A glutamate at the edge of a strand, just before a glycine-proline loop, marked the site on this secreted protein where an antibody Fv was modelled. Other acidic residues and an isoleucine lay around it. A structure prediction model supplied every structure and binding outcome described here, and none was measured.

The target sequence: MTLPIGSYVVEIRTGRVGTLMGREGPYVQIRPLGGGREWDVEPDGVREATSAERLSAATAHVNARSRGEVP

The starting Fv: VH: EVQLQQSGAELVKAGASVKLSCPASGLSPDQPLSHWVKQRPEQGLEWIGRINTLSGSTKFDPKFQGKATITADTSSNTAYLQLSSLTSEDTAVYYCARLDDDALAYWGQGTTLTVSS VL: DIQMTQSSSSFSVSLGDRVTITCKATEDIRKYLAWYQQKPGSAPRLLISGASTLQTGVPSRFSGSGSGKDYTLSITSLQTEDVATYYCQQTAKNPWTFGGGTKLEIK

Modelled complex:
Amino acid sequence: MTLPIGSYVVEIRTGRVGTLMGREGPYVQIRPLGGGREWDVEPDGVREATSAERLSAATAHVNARSRGEVP
Amino acid sequence: EVQLQQSGAELVKAGASVKLSCPASGLSPDQPLSHWVKQRPEQGLEWIGRINTLSGSTKFDPKFQGKATITADTSSNTAYLQLSSLTSEDTAVYYCARLDDDALAYWGQGTTLTVSS
Amino acid sequence: DIQMTQSSSSFSVSLGDRVTITCKATEDIRKYLAWYQQKPGSAPRLLISGASTLQTGVPSRFSGSGSGKDYTLSITSLQTEDVATYYCQQTAKNPWTFGGGTKLEIK
Repeated sequence: MTLPIGSYVVEIRTGRVGTLMGREGPYVQIRPLGGGREWDVEPDGVREATSAERLSAATAHVNARSRGEVP
Repeated sequence: EVQLQQSGAELVKAGASVKLSCPASGLSPDQPLSHWVKQRPEQGLEWIGRINTLSGSTKFDPKFQGKATITADTSSNTAYLQLSSLTSEDTAVYYCARLDDDALAYWGQGTTLTVSS
Repeated sequence: DIQMTQSSSSFSVSLGDRVTITCKATEDIRKYLAWYQQKPGSAPRLLISGASTLQTGVPSRFSGSGSGKDYTLSITSLQTEDVATYYCQQTAKNPWTFGGGTKLEIK
């Protein structure tokens, strides 16, 4: 998988969406929407997010912000 | 062409702090990971830690937690290593290096730090 | 943490020799291993990544191999410019640890 940094991706096992931040050894680093602590996933466990997945994750983040759970 | 031009040699008193810099040029946006490596006189290489210069995310060898702070300035593509509470054990050459794929492909020339009493 | 051991700290070698430098990890590192060359007064130079991938500009007399915990760097037909210290580094798990180094000296 050779997506550029900044691509929206999904962790296949969990369905968790984020942005690709880098690659380090056997892992890629994914940043949650809205920022925060990155997490590591092996490249085979990650794929490009669909437009629907990006929209759904962005909506969930906006709703969490409206409730004061994230900035 | 990738260039890592480290800041110049430092002579600093024990107990003080120092901040070393590593401005980089010629790297692609896909190469944001900046590493720091220590080498004491006549000794081997020690990995200190690294920063993602785009996100600010850091990882450290536990031996350097509390001693080393790694920061970055994204606009100038510069990584920094700050060392605190200096002792003679901190006298060393400090290298910055940039990751390409899964290894440190690009190295700065090293900054010599000498800690005096 | 993964410890990396290079069993020999130095070798006395002759020009034209085949030299083999070994590196052992305390855990399986899945070929996430790099080899570096360092000459006095200079920064390390990456020779091999991924255990066996020769870097651009590195002479073909250098090669790397290994898997699991055991890795080797080979130099065939040793040249004078190959006199240096060689380090392995695992890049599988933070912290990214180096071996202690192996210095080559001409007899």

Residues are numbered sequentially along each chain, without an antibody numbering scheme. HC and LC mark the binder's heavy and light chains, and unprefixed residues belong to the target. Each variant was built on the parent, the best design up to that point, and compared with it.

At the start, that glutamate, Glu24, formed salt bridges with HC Arg50 and HC Lys59 and lay against HC Leu33, HC Leu99 and LC Trp96. The HC CDR2 loop also reached Met21, Glu38 and Asp40, while HC Asp30 and HC Pro32 met Ile5. LC CDR1 covered Gly25 and Pro26 and reached Glu42.

The first variant had glycine in place of HC Leu33, which rested on Glu24, and proline in place of HC Ser57, which hydrogen-bonded to Glu38. It ranked lower, and the model could not place it reliably. Glycine removed a contact surface and proline constrained the backbone, so either swap could have been responsible.

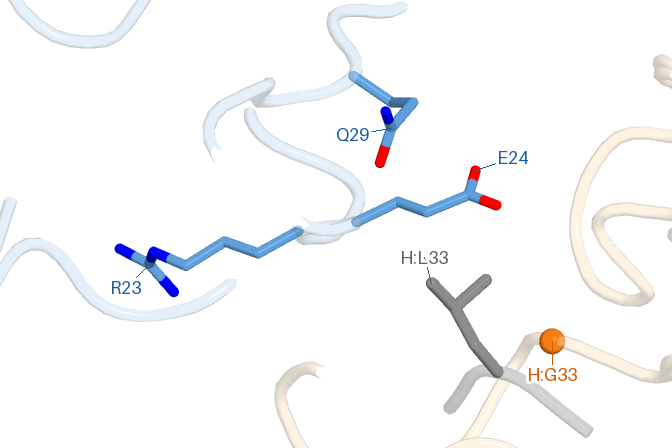
Glycine in place of HC Leu33 near Arg23, Glu24 and Gln29, with the old side chain gray, the new residue orange and the target's residues blue. Only one of the repeated predictions is pictured each time, with dashes for its possible hydrogen bonds; the text counts only contacts that most of the models share.

Tyrosine in place of HC Leu33 came with lysine in place of HC Arg50, changing two neighbors of Glu24. The variant ranked about level with the parent and was not kept. The tyrosine lay across Gly22, Glu24 and Gln29, hydrogen-bonding to Gln29, and the lysine preserved the salt bridge. HC His35 gained a hydrogen bond to Glu24 and HC Leu54 met Ile5, but HC Lys59 lost its salt bridges and HC Ser57 its bond to Glu38. Gains and losses may have cancelled.

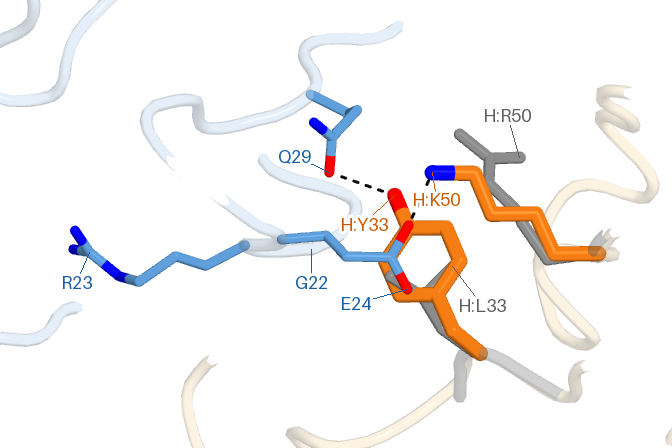
Tyrosine in place of HC Leu33 and lysine in place of HC Arg50, with Gly22, Arg23, Glu24 and Gln29.

Next came tryptophan in place of LC Tyr32, whose ring covered Gly25 and Pro26. Predicted binding was essentially unchanged, and tyrosine stayed. The indole covered the same residues. Around Glu24, HC Arg50 drew closer and LC Asn94 added a hydrogen bond, while HC Leu99 lost contact. Exposed glycine backbone and a proline ring offer a good seat for a flat aromatic face, which probably explains why either ring served.

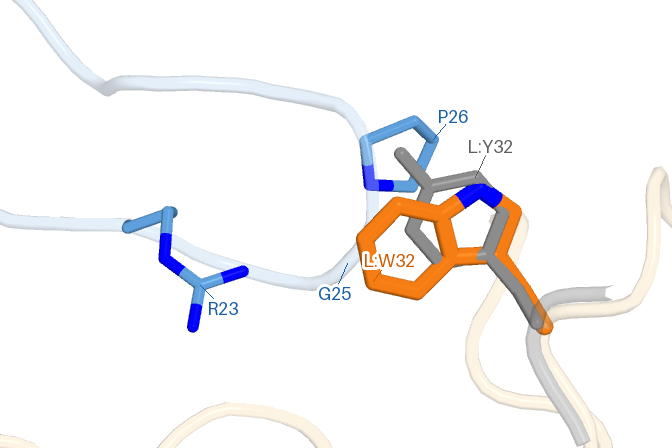
Tryptophan in place of LC Tyr32, beside Arg23, Gly25 and Pro26.

Threonine in place of HC Leu33, beside Glu24, was paired with leucine in place of LC Tyr32, over Gly25 and Pro26. This variant was expected to be a much weaker binder, and its position on the target was uncertain. Both side chains had shrunk, plausibly loosening the fit on either side of the loop, but their effects could not be separated.

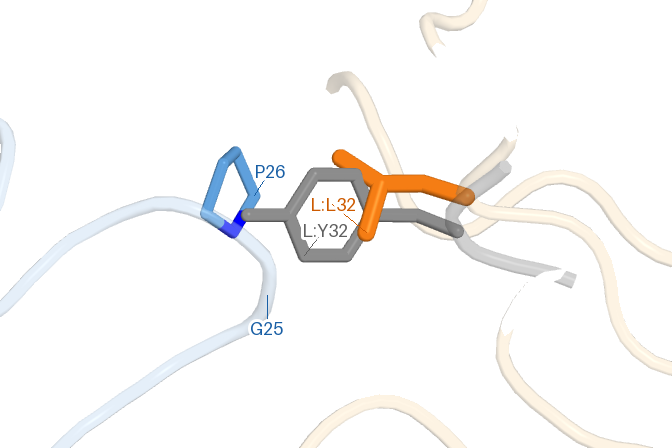
Leucine in place of LC Tyr32, with Gly25 and Pro26.

A single swap put lysine in place of HC Ser55, a hydrogen-bond partner of Glu38. The design ranked far lower, with no dependable model of the complex. Although lysine complements glutamate in charge, it may have been too long for a gap that a short hydroxyl spanned neatly. The target's Arg31, also nearby, could have repelled it.

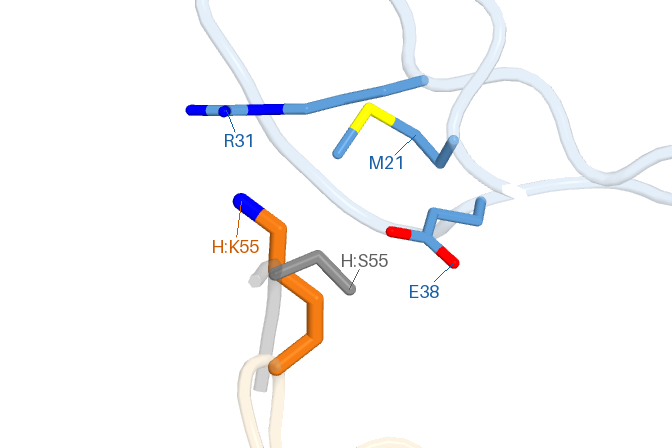
Lysine in place of HC Ser55, near Met21, Arg31 and Glu38.

Histidine in place of HC Lys59 altered the residue that bridged to Glu24 and Asp40. A much weaker binder was expected, and no clear binding mode emerged. Histidine is shorter than lysine and mostly uncharged at neutral pH, so it probably lacked both the reach and the charge for these carboxylates.

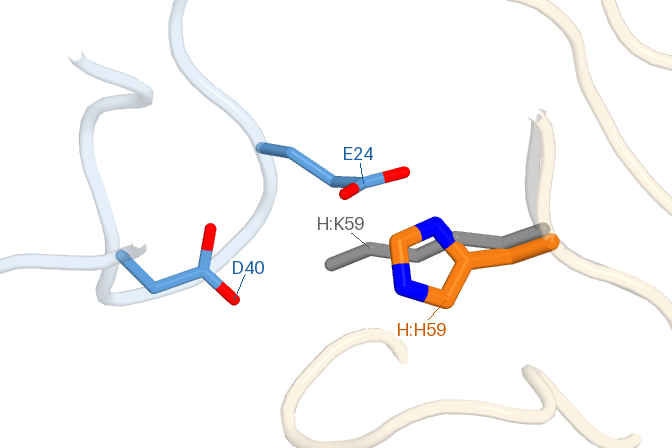
Histidine in place of HC Lys59, laid onto the parent's pose beside Glu24 and Asp40.

Another variant combined aspartate in place of HC Gly56, which had no steady target contact, with alanine in place of HC Ser57, which bonded to Glu38. Its rank hardly moved, and the parent was retained. The aspartate stayed clear of the target, while the alanine rested against Glu38. The serine's hydrogen bond thus seemed dispensable when another small residue stood in.

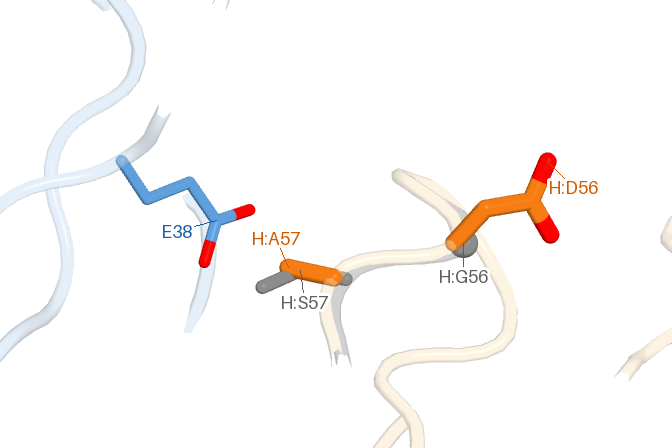
Aspartate in place of HC Gly56 and alanine in place of HC Ser57, with Glu38.

Valine in place of LC Tyr32 was tried alone, at the contact with Gly25 and Pro26. It ranked far below the parent and could not be positioned with confidence. Set beside the tolerated tryptophan, this suggested that the loop needed a broad ring, which a short, branched hydrophobic side chain could not imitate.

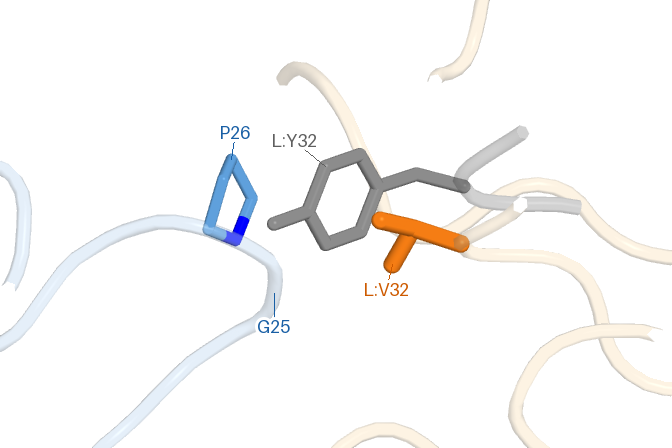
Valine in place of LC Tyr32, facing Gly25 and Pro26.

Valine in place of HC Pro29, which only grazed Ile5, accompanied leucine in place of HC Lys59, the partner of Glu24 and Asp40. The result was expected to be a far weaker binder, and its placement was unresolved. Leaving those acids without their lysine was the likelier cause, given the histidine result, though the valine may have contributed.

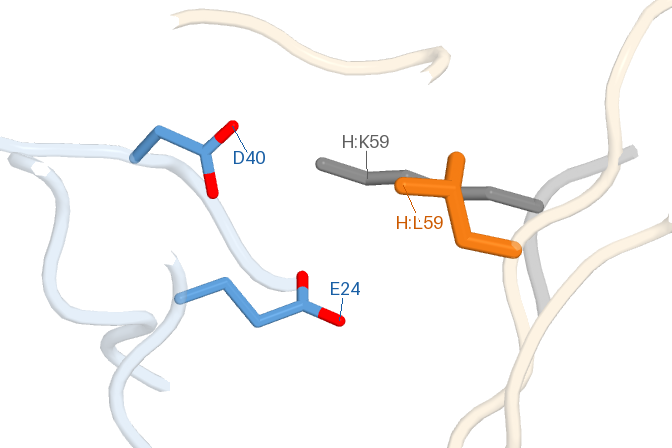
Leucine in place of HC Lys59, with Glu24 and Asp40.

Two aromatics were then changed together: asparagine in place of LC Tyr32, over Gly25 and Pro26, and phenylalanine in place of LC Trp96, against Glu24. The variant ranked lower and gave no trustworthy complex. Losing the ring at LC position 32 would fit the earlier pattern, but the smaller ring at LC position 96 was never tested alone.

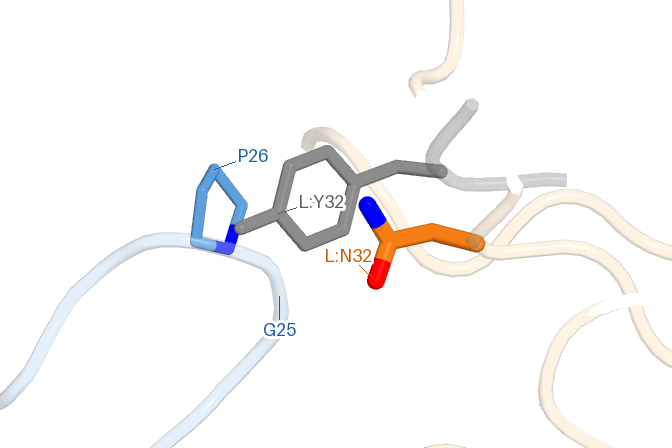
Asparagine in place of LC Tyr32, next to Gly25 and Pro26.

Serine in place of LC Arg30, which lay on Pro26 and formed a salt bridge with Glu42, was combined with leucine in place of LC Tyr32, over Gly25 and Pro26. A far lower rank followed, without a settled orientation. The swaps presumably stripped cover from Pro26 and left Glu42 unpaired, although the arginine's own share remained unknown.

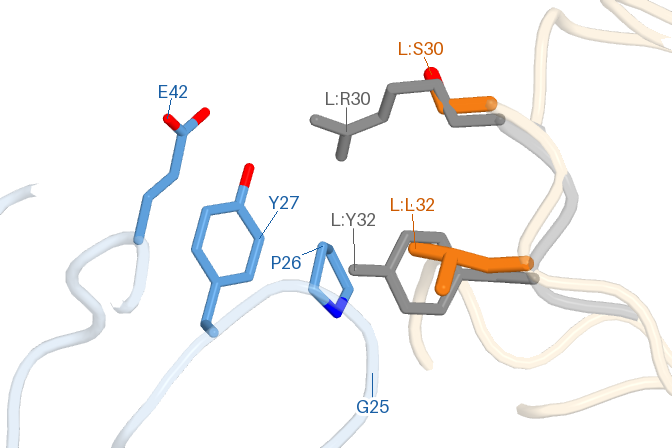
Serine in place of LC Arg30 and leucine in place of LC Tyr32, with Gly25, Pro26, Tyr27 and Glu42.

Alanine in place of HC Asn52 removed an amide that hydrogen-bonded to the backbone of Met21. This variant was expected to be a weaker binder, and the model was unsure where it sat. Exposed strand backbone suits a polar partner, so the asparagine probably helped hold HC CDR2 in register in a way that a methyl group could not.

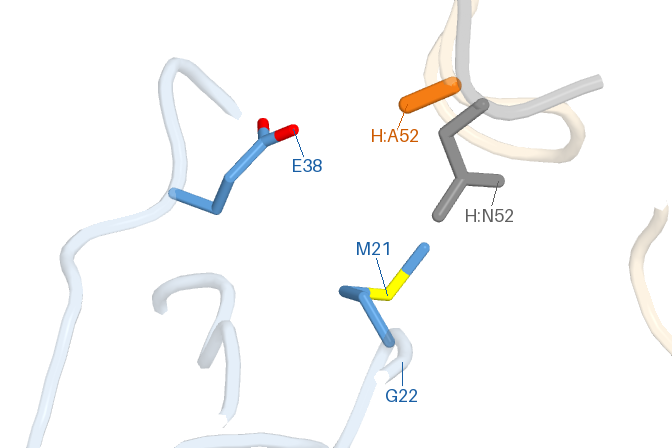
Alanine in place of HC Asn52, near Met21, Gly22 and Glu38.

Histidine in place of HC Pro29 changed a residue at the fringe of Ile5. The two designs ranked about equally, so proline remained. The histidine likewise only brushed Ile5. Elsewhere, LC Asn94 gained a hydrogen bond to Glu24 and HC Leu99 lost its contact there. The position seemed too peripheral for this swap to matter.

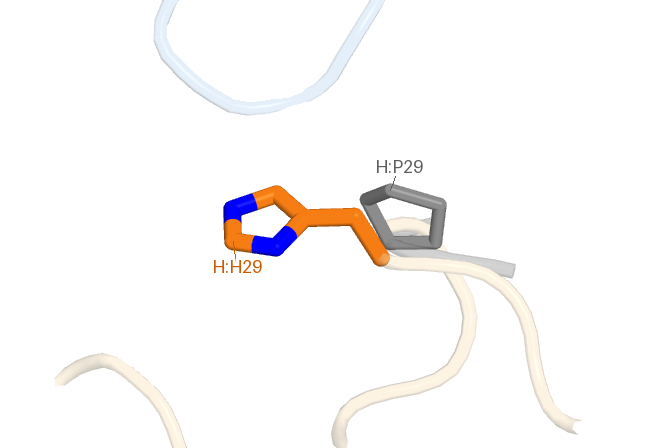
Histidine in place of HC Pro29, with no target residue close enough to be drawn.

Alanine in place of HC Leu54, which lightly contacted Ile5 and Met21, came with arginine in place of HC Ser57, bonded to Glu38. The variant ranked much lower, and its docking was unreliable. As with lysine at HC position 55, a long cation may have crowded Glu38, but the loss of the leucine's hydrophobic surface could also explain it.

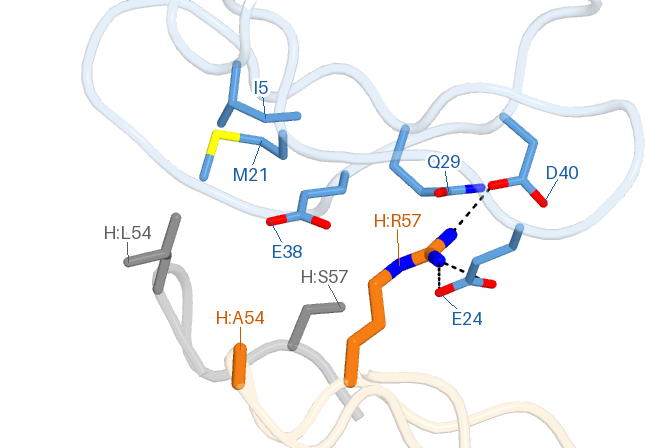
Alanine in place of HC Leu54 and arginine in place of HC Ser57, with Ile5, Met21, Glu24, Gln29, Glu38 and Asp40.

Histidine in place of HC Leu33 returned to the contact with Glu24, this time as a lone swap. It was expected to be a stronger binder and became the parent. The imidazole lay along Gly22 and Arg23 and hydrogen-bonded to the Arg23 backbone, while LC Asn94 gained a bond to Glu24. A compact polar ring apparently suited this exposed strand better than leucine. Tyrosine had also reached Gly22, but without this backbone bond and alongside another swap.

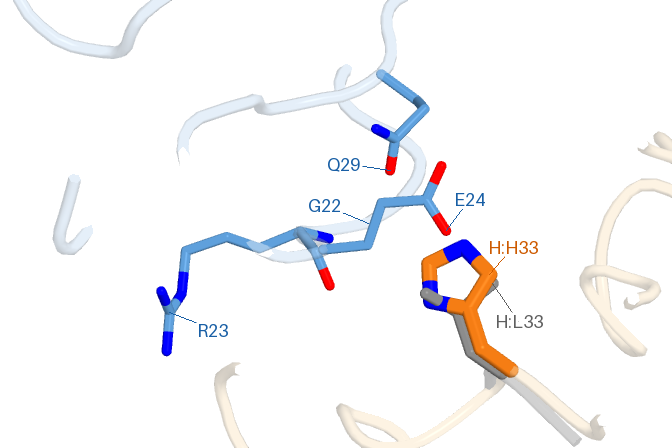
Histidine in place of HC Leu33, with Gly22, Arg23, Glu24 and Gln29.

Leucine in place of HC His33, now lying on Gly22 and Arg23, was paired with aspartate in place of LC Thr91, which skimmed Gly25 and Pro26. The variant ranked far below the new parent, with no firm placement. Reverting to leucine gave up the previous gain, and the size of the drop suggested a further cost from adding negative charge to an interface with an acidic site.

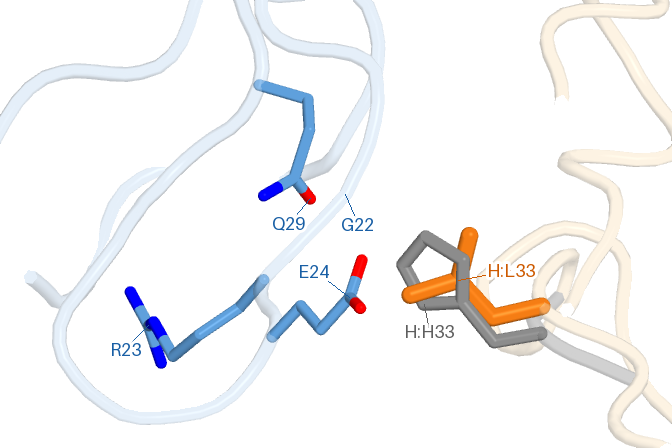
Leucine in place of HC His33, beside Gly22, Arg23, Glu24 and Gln29.

Alanine in place of HC Ser57, which touched and hydrogen-bonded to Glu38, was next joined by tyrosine in place of HC Leu99, the CDR3 residue against Glu24. This variant ranked higher, and both swaps were carried forward. The alanine stayed against Glu38, while the tyrosine kept the Glu24 contact and added a hydrogen bond to the Gly25 backbone. Glu24 gained contact with HC His33 and a bond from HC His35, but lost its links to HC Lys59 and LC Asn94. The tyrosine's backbone bond was a plausible source of the gain, though neither swap was isolated.

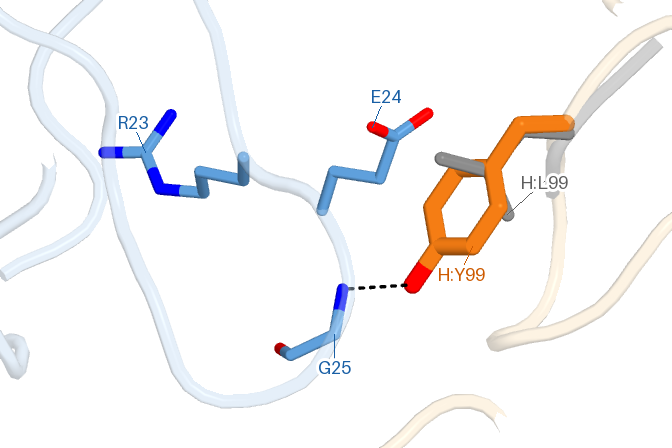
Tyrosine in place of HC Leu99, with Arg23, Glu24 and Gly25.

Methionine in place of HC Gln31, which had no consistent target contact, came with tyrosine in place of LC Thr91, at the margin of Gly25 and Pro26. A stronger binder was expected, and the variant replaced the parent. The methionine made no steady contact either, whereas the tyrosine settled against Gly25. More aromatic cover on the loop may have helped, but an indirect effect of the methionine could not be excluded.

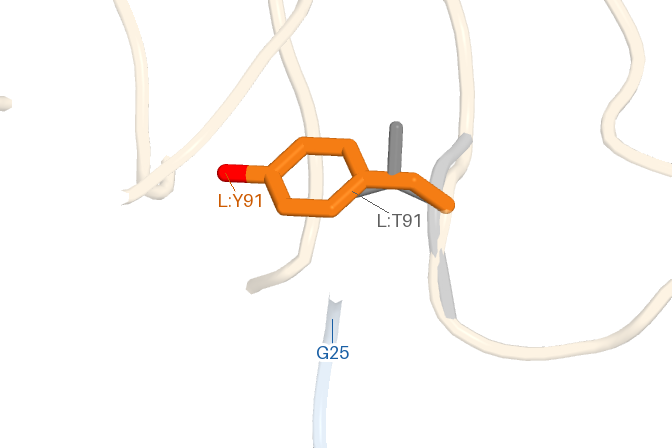
Tyrosine in place of LC Thr91, beside Gly25.

That variant was the best overall, carrying HC Met31, HC His33, HC Ala57, HC Tyr99 and LC Tyr91. It ranked far higher than the starting Fv, although its predicted interface was only moderately confident.

The final Fv: VH: EVQLQQSGAELVKAGASVKLSCPASGLSPDMPHSHWVKQRPEQGLEWIGRINTLSGATKFDPKFQGKATITADTSSNTAYLQLSSLTSEDTAVYYCARYDDDALAYWGQGTTLTVSS VL: DIQMTQSSSSFSVSLGDRVTITCKATEDIRKYLAWYQQKPGSAPRLLISGASTLQTGVPSRFSGSGSGKDYTLSITSLQTEDVATYYCQQYAKNPWTFGGGTKLEIK

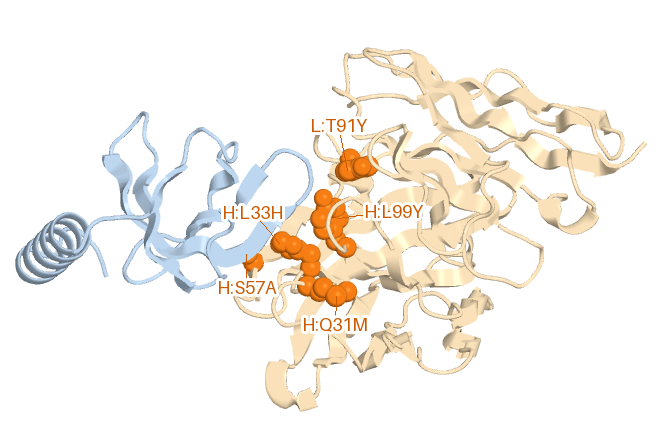
The whole final complex, with the target pale blue, the binder pale orange and the side chains that differ from the start as orange spheres.

The predictions favored surrounding Glu24 with a positive charge from HC Arg50, a hydrogen bond from HC His35, and the rings of HC His33, HC Tyr99 and LC Trp96. HC His33 also covered Gly22, though its bond to Arg23 did not persist in the final model. Over Gly25 and Pro26, they favored tyrosine or tryptophan at LC position 32, with LC Tyr91 alongside. Backbone hydrogen bonds came from HC Asn52 to Met21 and from HC Tyr99 to Gly25. Glu38 suited small neighbors, serine at HC position 55 and serine or alanine at HC position 57. Long cations served the outer acids, HC Lys59 at Asp40 and LC Arg30 at Glu42, while HC Pro32 and HC Leu54 gave Ile5 hydrophobic cover.

The predictions disfavored a nonaromatic residue at LC position 32, lysine at HC position 55, and the loss of HC Lys59 or of the HC Asn52 amide. On the weaker evidence of paired swaps, they also argued against glycine or threonine at HC position 33, proline or arginine at HC position 57, and an acid at LC position 91.